Designing a nanobody against a DUF4240 domain-containing protein

The target was a DUF4240 domain-containing protein from Bacteroidota.

Target sequence: MTQTIKLPLRSLNEAVIRDLQEKYPEAEISVELNQDHTKNPLSESHFWEIIALLDWEKGDDDDAVLFPALTFLANGPVRHIFEFADLLSEKLYALDGLKYAQHIGEDAWTDGRYFSVDNFLYARCCVVANGREAFEKVLDDPTLMPKDITFEALLYLPSEAFKQKTGKDYHYTPAFPIETYSNAEGWKDVE

Starting nanobody, numbered sequentially rather than by an antibody scheme: QVQLQESGGGLVQPGGSLRLSCAASGFTFSDYAMYWVRQAPEKGLEWVSTILSDGGITYYKESVKGRFTVSRDNAKNTLYLQMNSLKPEDAAQYYCATFPSVNGELSKEYRGQGTQVTVSS

This is the structural model for those sequences.
Amino acid sequence: MTQTIKLPLRSLNEAVIRDLQEKYPEAEISVELNQDHTKNPLSESHFWEIIALLDWEKGDDDDAVLFPALTFLANGPVRHIFEFADLLSEKLYALDGLKYAQHIGEDAWTDGRYFSVDNFLYARCCVVANGREAFEKVLDDPTLMPKDITFEALLYLPSEAFKQKTGKDYHYTPAFPIETYSNAEGWKDVE
Amino acid sequence: QVQLQESGGGLVQPGGSLRLSCAASGFTFSDYAMYWVRQAPEKGLEWVSTILSDGGITYYKESVKGRFTVSRDNAKNTLYLQMNSLKPEDAAQYYCATFPSVNGELSKEYRGQGTQVTVSS
């Protein structure tokens, strides 16, 4: 009986390659190119439609707020989960800068004070979770960042959808780094 | 007023086909994703299929994939579900649903009255 290991090419990295070489030195690699890699990719518009599935009527129950968007992603191909994660990372990266960090309320960046890098990430998530119009307005005017409001749960949407769909641990690295300070251009005016 | 009205249900034999329609009004249909859910007796609502606003992305519950086809006609504000190779477990009340933001209010789910699909052995 032939055993087959399947993983998306975007998840293939040097550590995975070395592990496979150690465990299966005589194995042959076959790449399946007839997947829908070039068909029906998630667009920018599709990303925002998925964000619009967030059920704000559920209030403070973050799991219930996420549920429609999570279910949508879990019911599609793994490729769309990764594409959603890439688009999310792009939006979070675009908001990673001093000019936004200065306008998040009590925890706003102030020279010489402790600044919570995680809280700022969660504030950026809140901007994205409020949809395309909110995101574009904040990009144009950083003073419109939400004050003292965060939405950490958005970060887990791709991984929770992947877990629900596959039953496996999520190991995808999105197209952009999302950690605070990753976007050097956004922090260039900090000494 | 958001309104969704399903039609096209009926009685079929196993292996048969039905085409459901959902007429939508009261919101900009072409801006929103649409989906089908169903409810069998003594069960909760079960998601069946979703289609994004431009019709370019469609998803299916695994048990109906390959048998059901969701589509939409944005010019007619109508959602469709083509159901082929119907099985007894597909028997249910079928509802179309959407998640619009109307008049600047928070998004919320709207669901039609449903149409009954019965599959007799």

All structures and effects described here were computed, and none was measured in an experiment.

The first variant put tyrosine in place of Ala33 in the nanobody's CDR1, where alanine had only grazed target Glu49. Against the starting design, which served as the reference, this was expected to hurt. The tyrosine lay against target Leu53, but the nanobody shifted, suggesting that the ring did not fit the original arrangement.

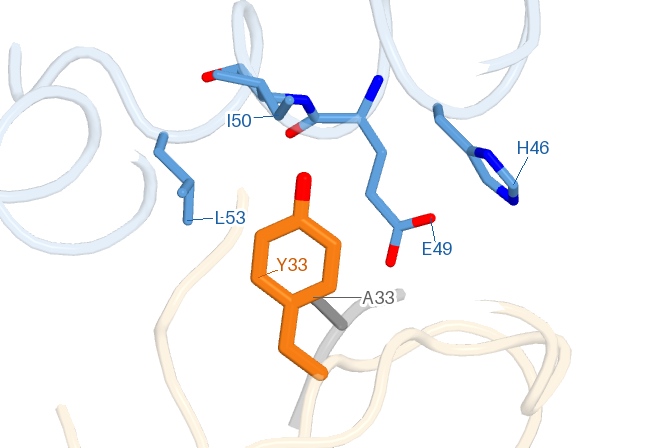
Tyrosine (orange) in place of Ala33 (gray), with target His46, Glu49, Ile50 and Leu53 (blue). Here and below, any dashes link polar atoms that lie close in one sampled model; some don't hold up in repeat predictions, and the text doesn't count them.

Next came valine in place of Phe99 and glycine in place of Ser107, both in CDR3. Phe99 had rested on target Leu53 and Asp55, while Ser107 had brushed target Ala52, Leu54, Asp55 and Glu57. The pair was expected to help and became the reference. Valine kept the Leu53 contact, glycine formed a backbone-to-backbone hydrogen bond with target Trp56, and the backbone of nanobody Glu109 bonded to target Asp55. The loop may have settled closer, though this variant alone could not show which replacement mattered.

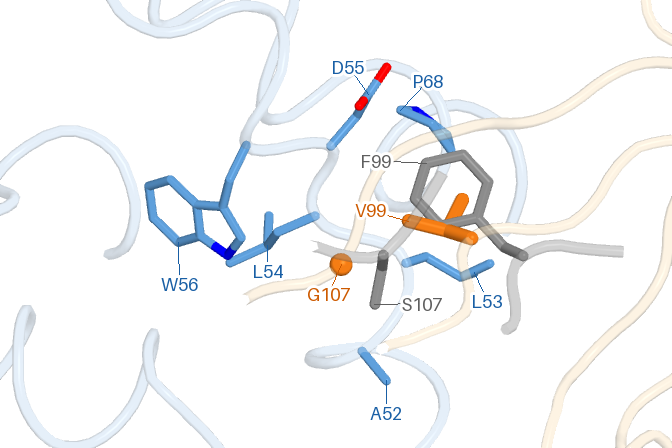
Valine in place of Phe99 and glycine in place of Ser107, with target Leu53, Asp55 and Trp56.

Arginine was then tried in place of Gly107, the backbone partner of target Trp56. It was expected to hurt badly. No reliable binding arrangement emerged, perhaps because a long, charged side chain had no room so near the target backbone.

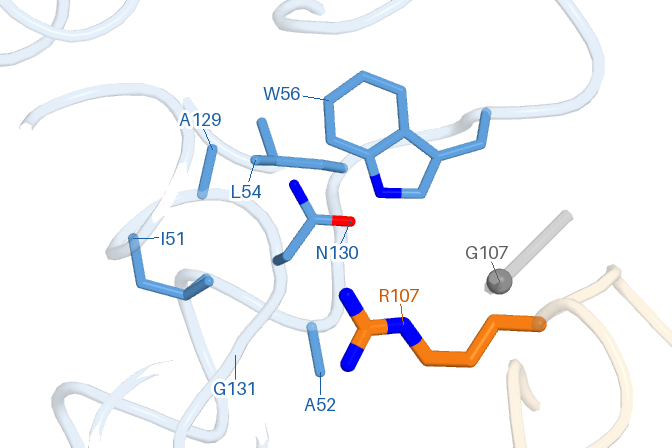
Arginine in place of Gly107, with target Ala52, Leu54 and Trp56.

Alanine in place of Glu109 changed a CDR3 residue whose backbone bonded to target Asp55 while their negative charges sat close together. The replacement was expected to hurt. Alanine kept the bond, touched Asp55 and removed the apparent repulsion, so the contacts did not explain the result.

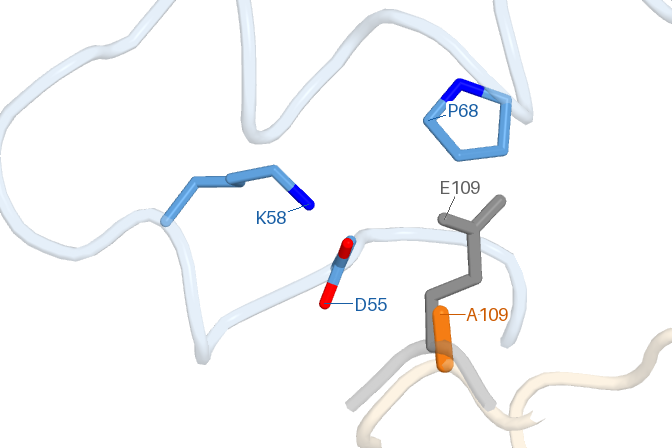
Alanine in place of Glu109, with target Asp55, Lys58 and Pro68.

Another variant carried threonine in place of Ile57 in CDR2 and isoleucine in place of Leu106 in CDR3. Ile57 had touched target His46, Phe72 and His80, and Leu106 had leaned on target Trp56. Together they were expected to hurt greatly. The complex could not be modelled with confidence, and either change may have spoiled a nonpolar fit against these rings.

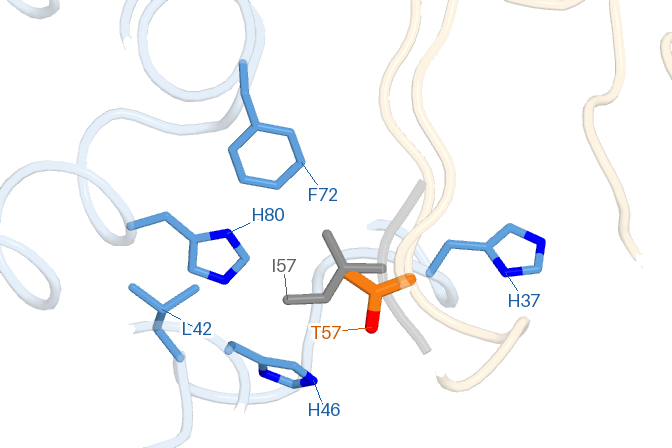
Threonine in place of Ile57, overlaid on the reference pose, with target His46, Phe72 and His80.

Glutamine in place of Tyr59 in CDR2 was paired with tryptophan in place of Lys108 in CDR3. The tyrosine had spanned target Phe72, Asn75, Gly76, Pro77 and His80, hydrogen bonding to that histidine, and the lysine had touched target Glu57. Little difference was expected, and the reference stayed. Glutamine retained Phe72 and bonded to the Gly76 backbone, tryptophan covered target Trp56 and Glu57, and nanobody Glu109 gained a salt bridge to target Lys58 while nearing the like-charged Glu57. Gains in one loop may have offset losses in the other.

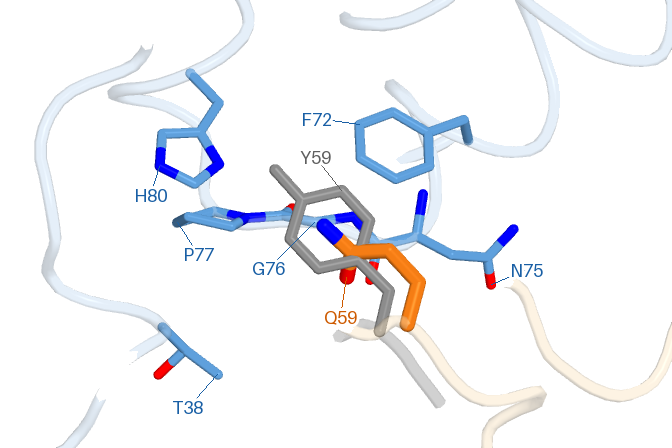
Glutamine in place of Tyr59, with target Phe72, Gly76 and His80.

Leucine in place of Thr50 in CDR2 came with histidine in place of Lys108. The old residues had met target Phe72 and Glu57, respectively. This combination was expected to hurt severely, and it left the nanobody's placement uncertain. Leucine may have crowded Phe72, but its effect could not be separated from the histidine's.

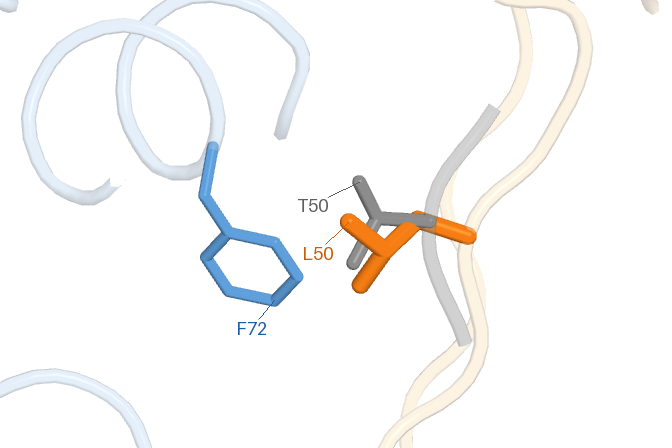
Leucine in place of Thr50, with target Phe72.

The next replacements were histidine in place of Ser53 in CDR2 and tyrosine in place of Gly107. Ser53 had hydrogen bonded to target Glu49 through both backbone and side chain, and Gly107 to target Trp56. These were expected to hurt a great deal. No dependable complex appeared, possibly because rings were too bulky for these close polar contacts.

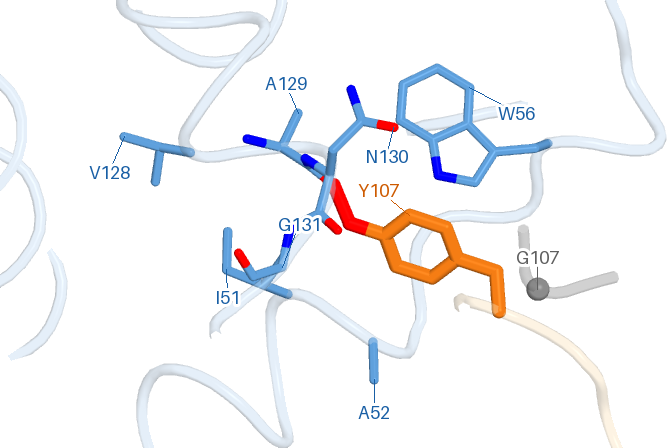
Tyrosine in place of Gly107, with target Ile51, Ala52 and Trp56.

Histidine in place of Ala33 and tyrosine in place of Gly56 in CDR2 altered two lightly engaged positions. Ala33 had skimmed target Glu49 and Leu53, and Gly56 target Asn40. The variant was expected to hurt sharply and gave no trustworthy pose. Light contact may not have meant spare room.

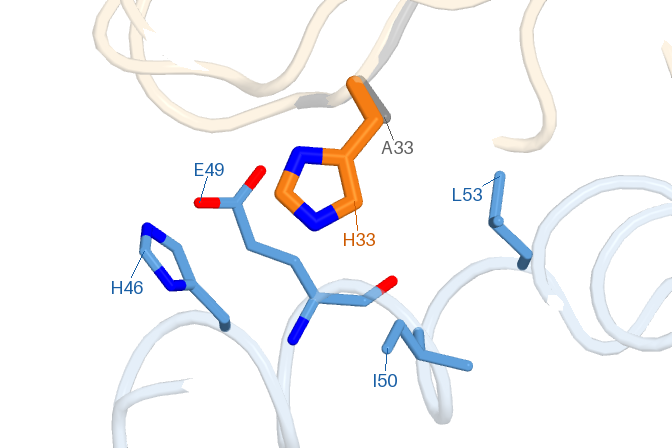
Histidine in place of Ala33, overlaid on the reference pose, with target Glu49 and Leu53.

Within CDR2, tyrosine in place of Asp54 accompanied methionine in place of Tyr59. Asp54 had hydrogen bonded to target His46 near the like charge of target Glu49, while Tyr59 had covered the patch around target Phe72 and His80. The pairing was expected to hurt heavily. Its geometry was unresolved, but losing the original hydrogen bonds to both histidines was a plausible cause.

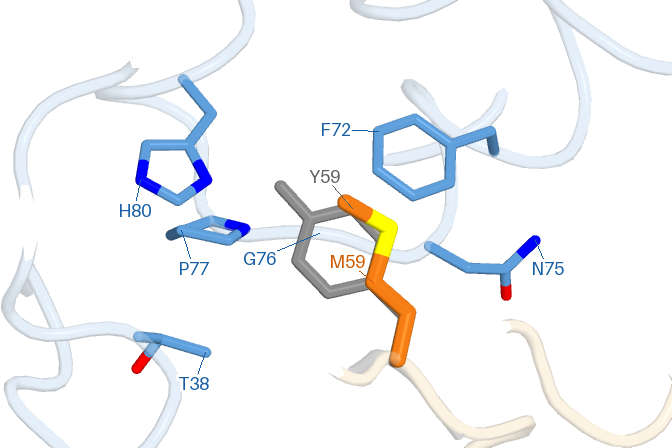
Methionine in place of Tyr59, overlaid on the reference pose, with target Phe72, Pro77 and His80.

Asparagine in place of Asp54 was combined with phenylalanine in place of Val99, changing the partners of target His46 and Leu53. This was expected to hurt markedly, and no convincing complex formed. Any relief from removing the charge near target Glu49 was apparently outweighed, perhaps by the ring's return to position 99.

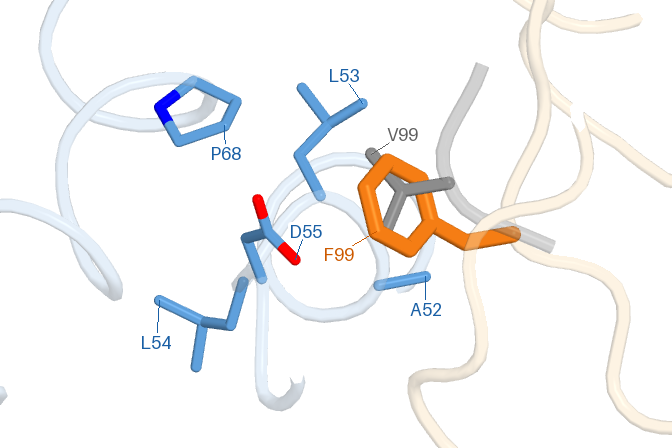
Phenylalanine in place of Val99, with target Leu53, Asp55 and Pro68.

Tyrosine in place of Ser53, the hydrogen-bonding partner of target Glu49, was tested alone. It was expected to hurt greatly. The nanobody could not be placed reliably, and tyrosine's hydroxyl probably sat too far from the backbone to do the work of serine's.

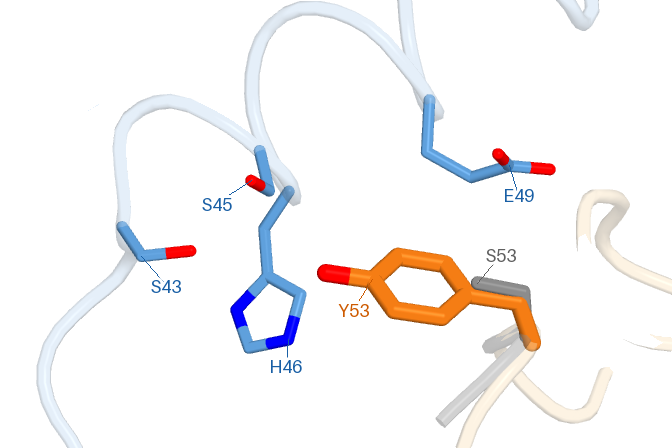
Tyrosine in place of Ser53, with target Ser45, His46 and Glu49.

Phenylalanine in place of Ser53 then joined threonine in place of Ile57. The serine had bonded to target Glu49, and the isoleucine had lain among target His46, Phe72 and His80. The two were expected to hurt badly and yielded no credible arrangement. Either the lost serine hydroxyl or the smaller nonpolar surface at position 57 could have contributed.

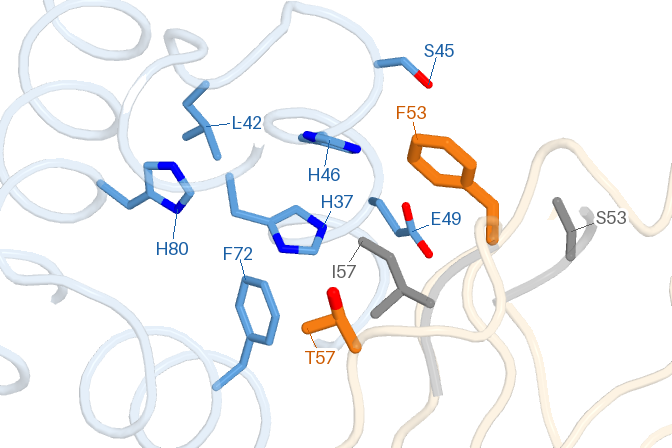
Phenylalanine in place of Ser53 and threonine in place of Ile57, with target His46, Glu49 and Phe72.

Serine in place of Tyr59 and leucine in place of Gly107 changed the ring lying across target Phe72 and His80 and the backbone partner of target Trp56. This variant was expected to hurt severely. Serine touched Phe72 and bonded to its backbone, and leucine met Trp56, but the nanobody moved. Although its Lys65 gained a bond to the backbone of target Asn75, its Val99 left target Leu53 and its Glu109 left target Asp55. The new contacts seemingly could not make up for an unseated CDR3 and the missing ring.

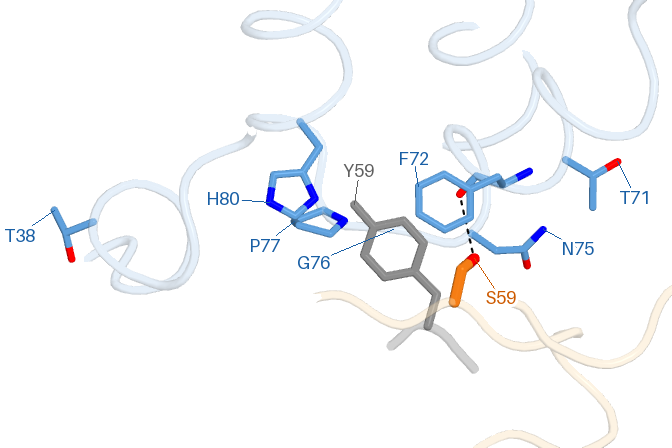
Serine in place of Tyr59, with target Phe72, Asn75 and His80.

Isoleucine in place of Leu52 was tried with threonine in place of Ile57. Both old CDR2 residues had rested against target His46 and Phe72, with Ile57 also reaching target His80. The changes were expected to hurt greatly, and the binding mode became uncertain. Altered branching and added polarity may have disrupted a shared nonpolar surface.

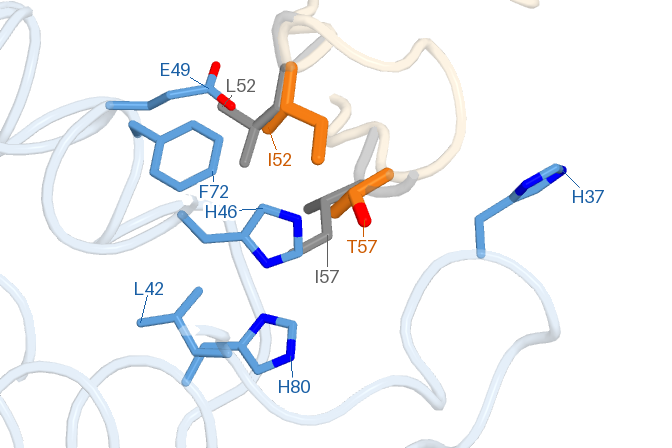
Isoleucine in place of Leu52 and threonine in place of Ile57, overlaid on the reference pose, with target His46, Phe72 and His80.

Serine in place of Gly107 restored the starting residue where glycine had bonded to target Trp56. It was expected to help, and this variant became the reference. The serine side chain hydrogen bonded to the backbones of target Leu54 and Trp56, while its own backbone paired with those of target Trp56 and Glu57. Nanobody Val99 also reached target Asp55. Serine was probably small enough to fit while supplying a hydroxyl that glycine lacked.

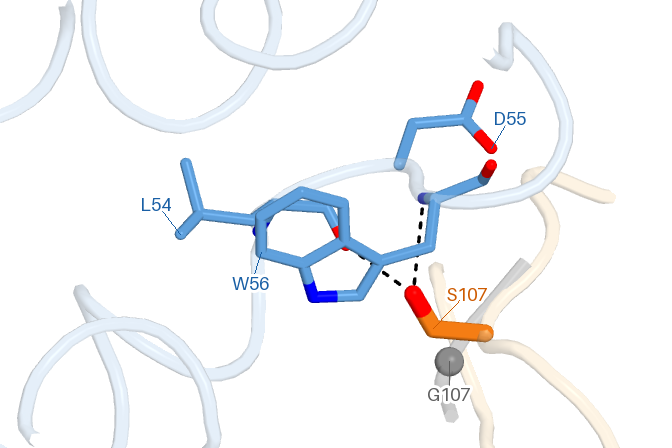
Serine in place of Gly107, with target Leu54, Asp55 and Trp56.

Isoleucine in place of Leu106 came with aspartate in place of Ser107. The leucine had lain against target Trp56, and the serine had bonded to target Leu54, Trp56 and Glu57. The pair was expected to hurt heavily, with no reliable pose found. Aspartate may have been repelled by target Asp55 and Glu57, though isoleucine could also have contributed.

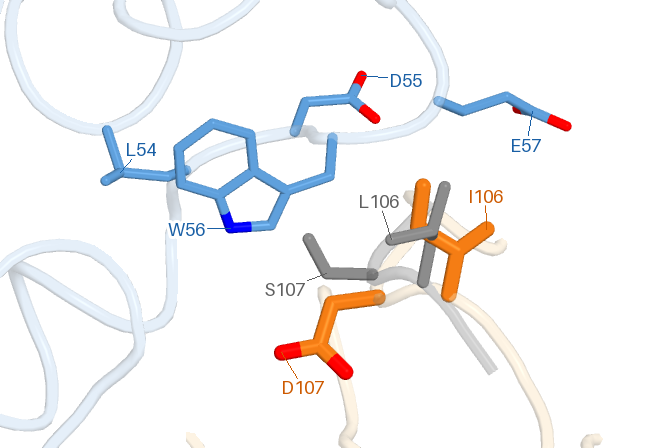
Isoleucine in place of Leu106 and aspartate in place of Ser107, with target Asp55, Trp56 and Glu57.

The best design overall was the reference with serine restored, which differed from the start only by valine in place of Phe99. That replacement alone was therefore expected to help greatly, perhaps by letting CDR3 lie closer to the target backbone. The predicted interface was moderately confident.

Final sequence: QVQLQESGGGLVQPGGSLRLSCAASGFTFSDYAMYWVRQAPEKGLEWVSTILSDGGITYYKESVKGRFTVSRDNAKNTLYLQMNSLKPEDAAQYYCATVPSVNGELSKEYRGQGTQVTVSS

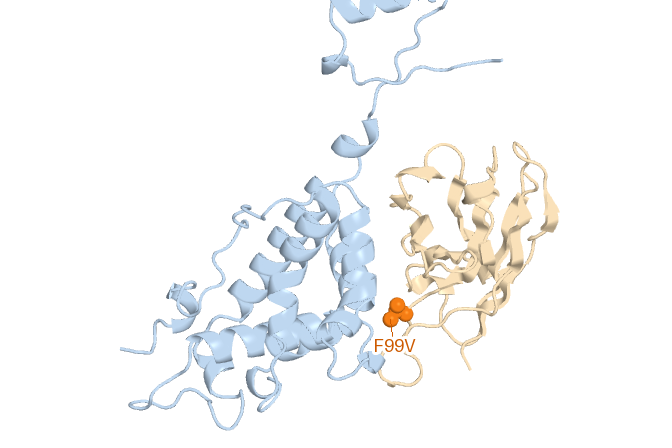
The final complex, with the target pale blue, the nanobody pale orange and its Val99 side chain as orange spheres.

For this target, the predictions favored a close-fitting CDR3. They preferred compact valine to phenylalanine at nanobody position 99, against target Leu53, Asp55 and Pro68, and serine to glycine at 107, bonding to the target loop around Trp56. Nanobody Leu106 covered that tryptophan, Lys108 formed a salt bridge with target Glu57, and glutamate was preferred to alanine at 109 despite its acidic neighbor.

In CDR2, the favored design kept Thr50 and the nonpolar Leu52 and Ile57 on the surface formed by target His46, Phe72 and His80, with a small hydroxyl at 53 for target Glu49. Nanobody Tyr59 made broad contact beside framework Trp47, although glutamine at 59 was tolerated alongside tryptophan at 108. The predictions argued against bulky residues at nanobody positions 33, 53 and 107. They also disfavored threonine at 57, isoleucine at 106 and replacing Asp54, though those warnings rested only on paired replacements.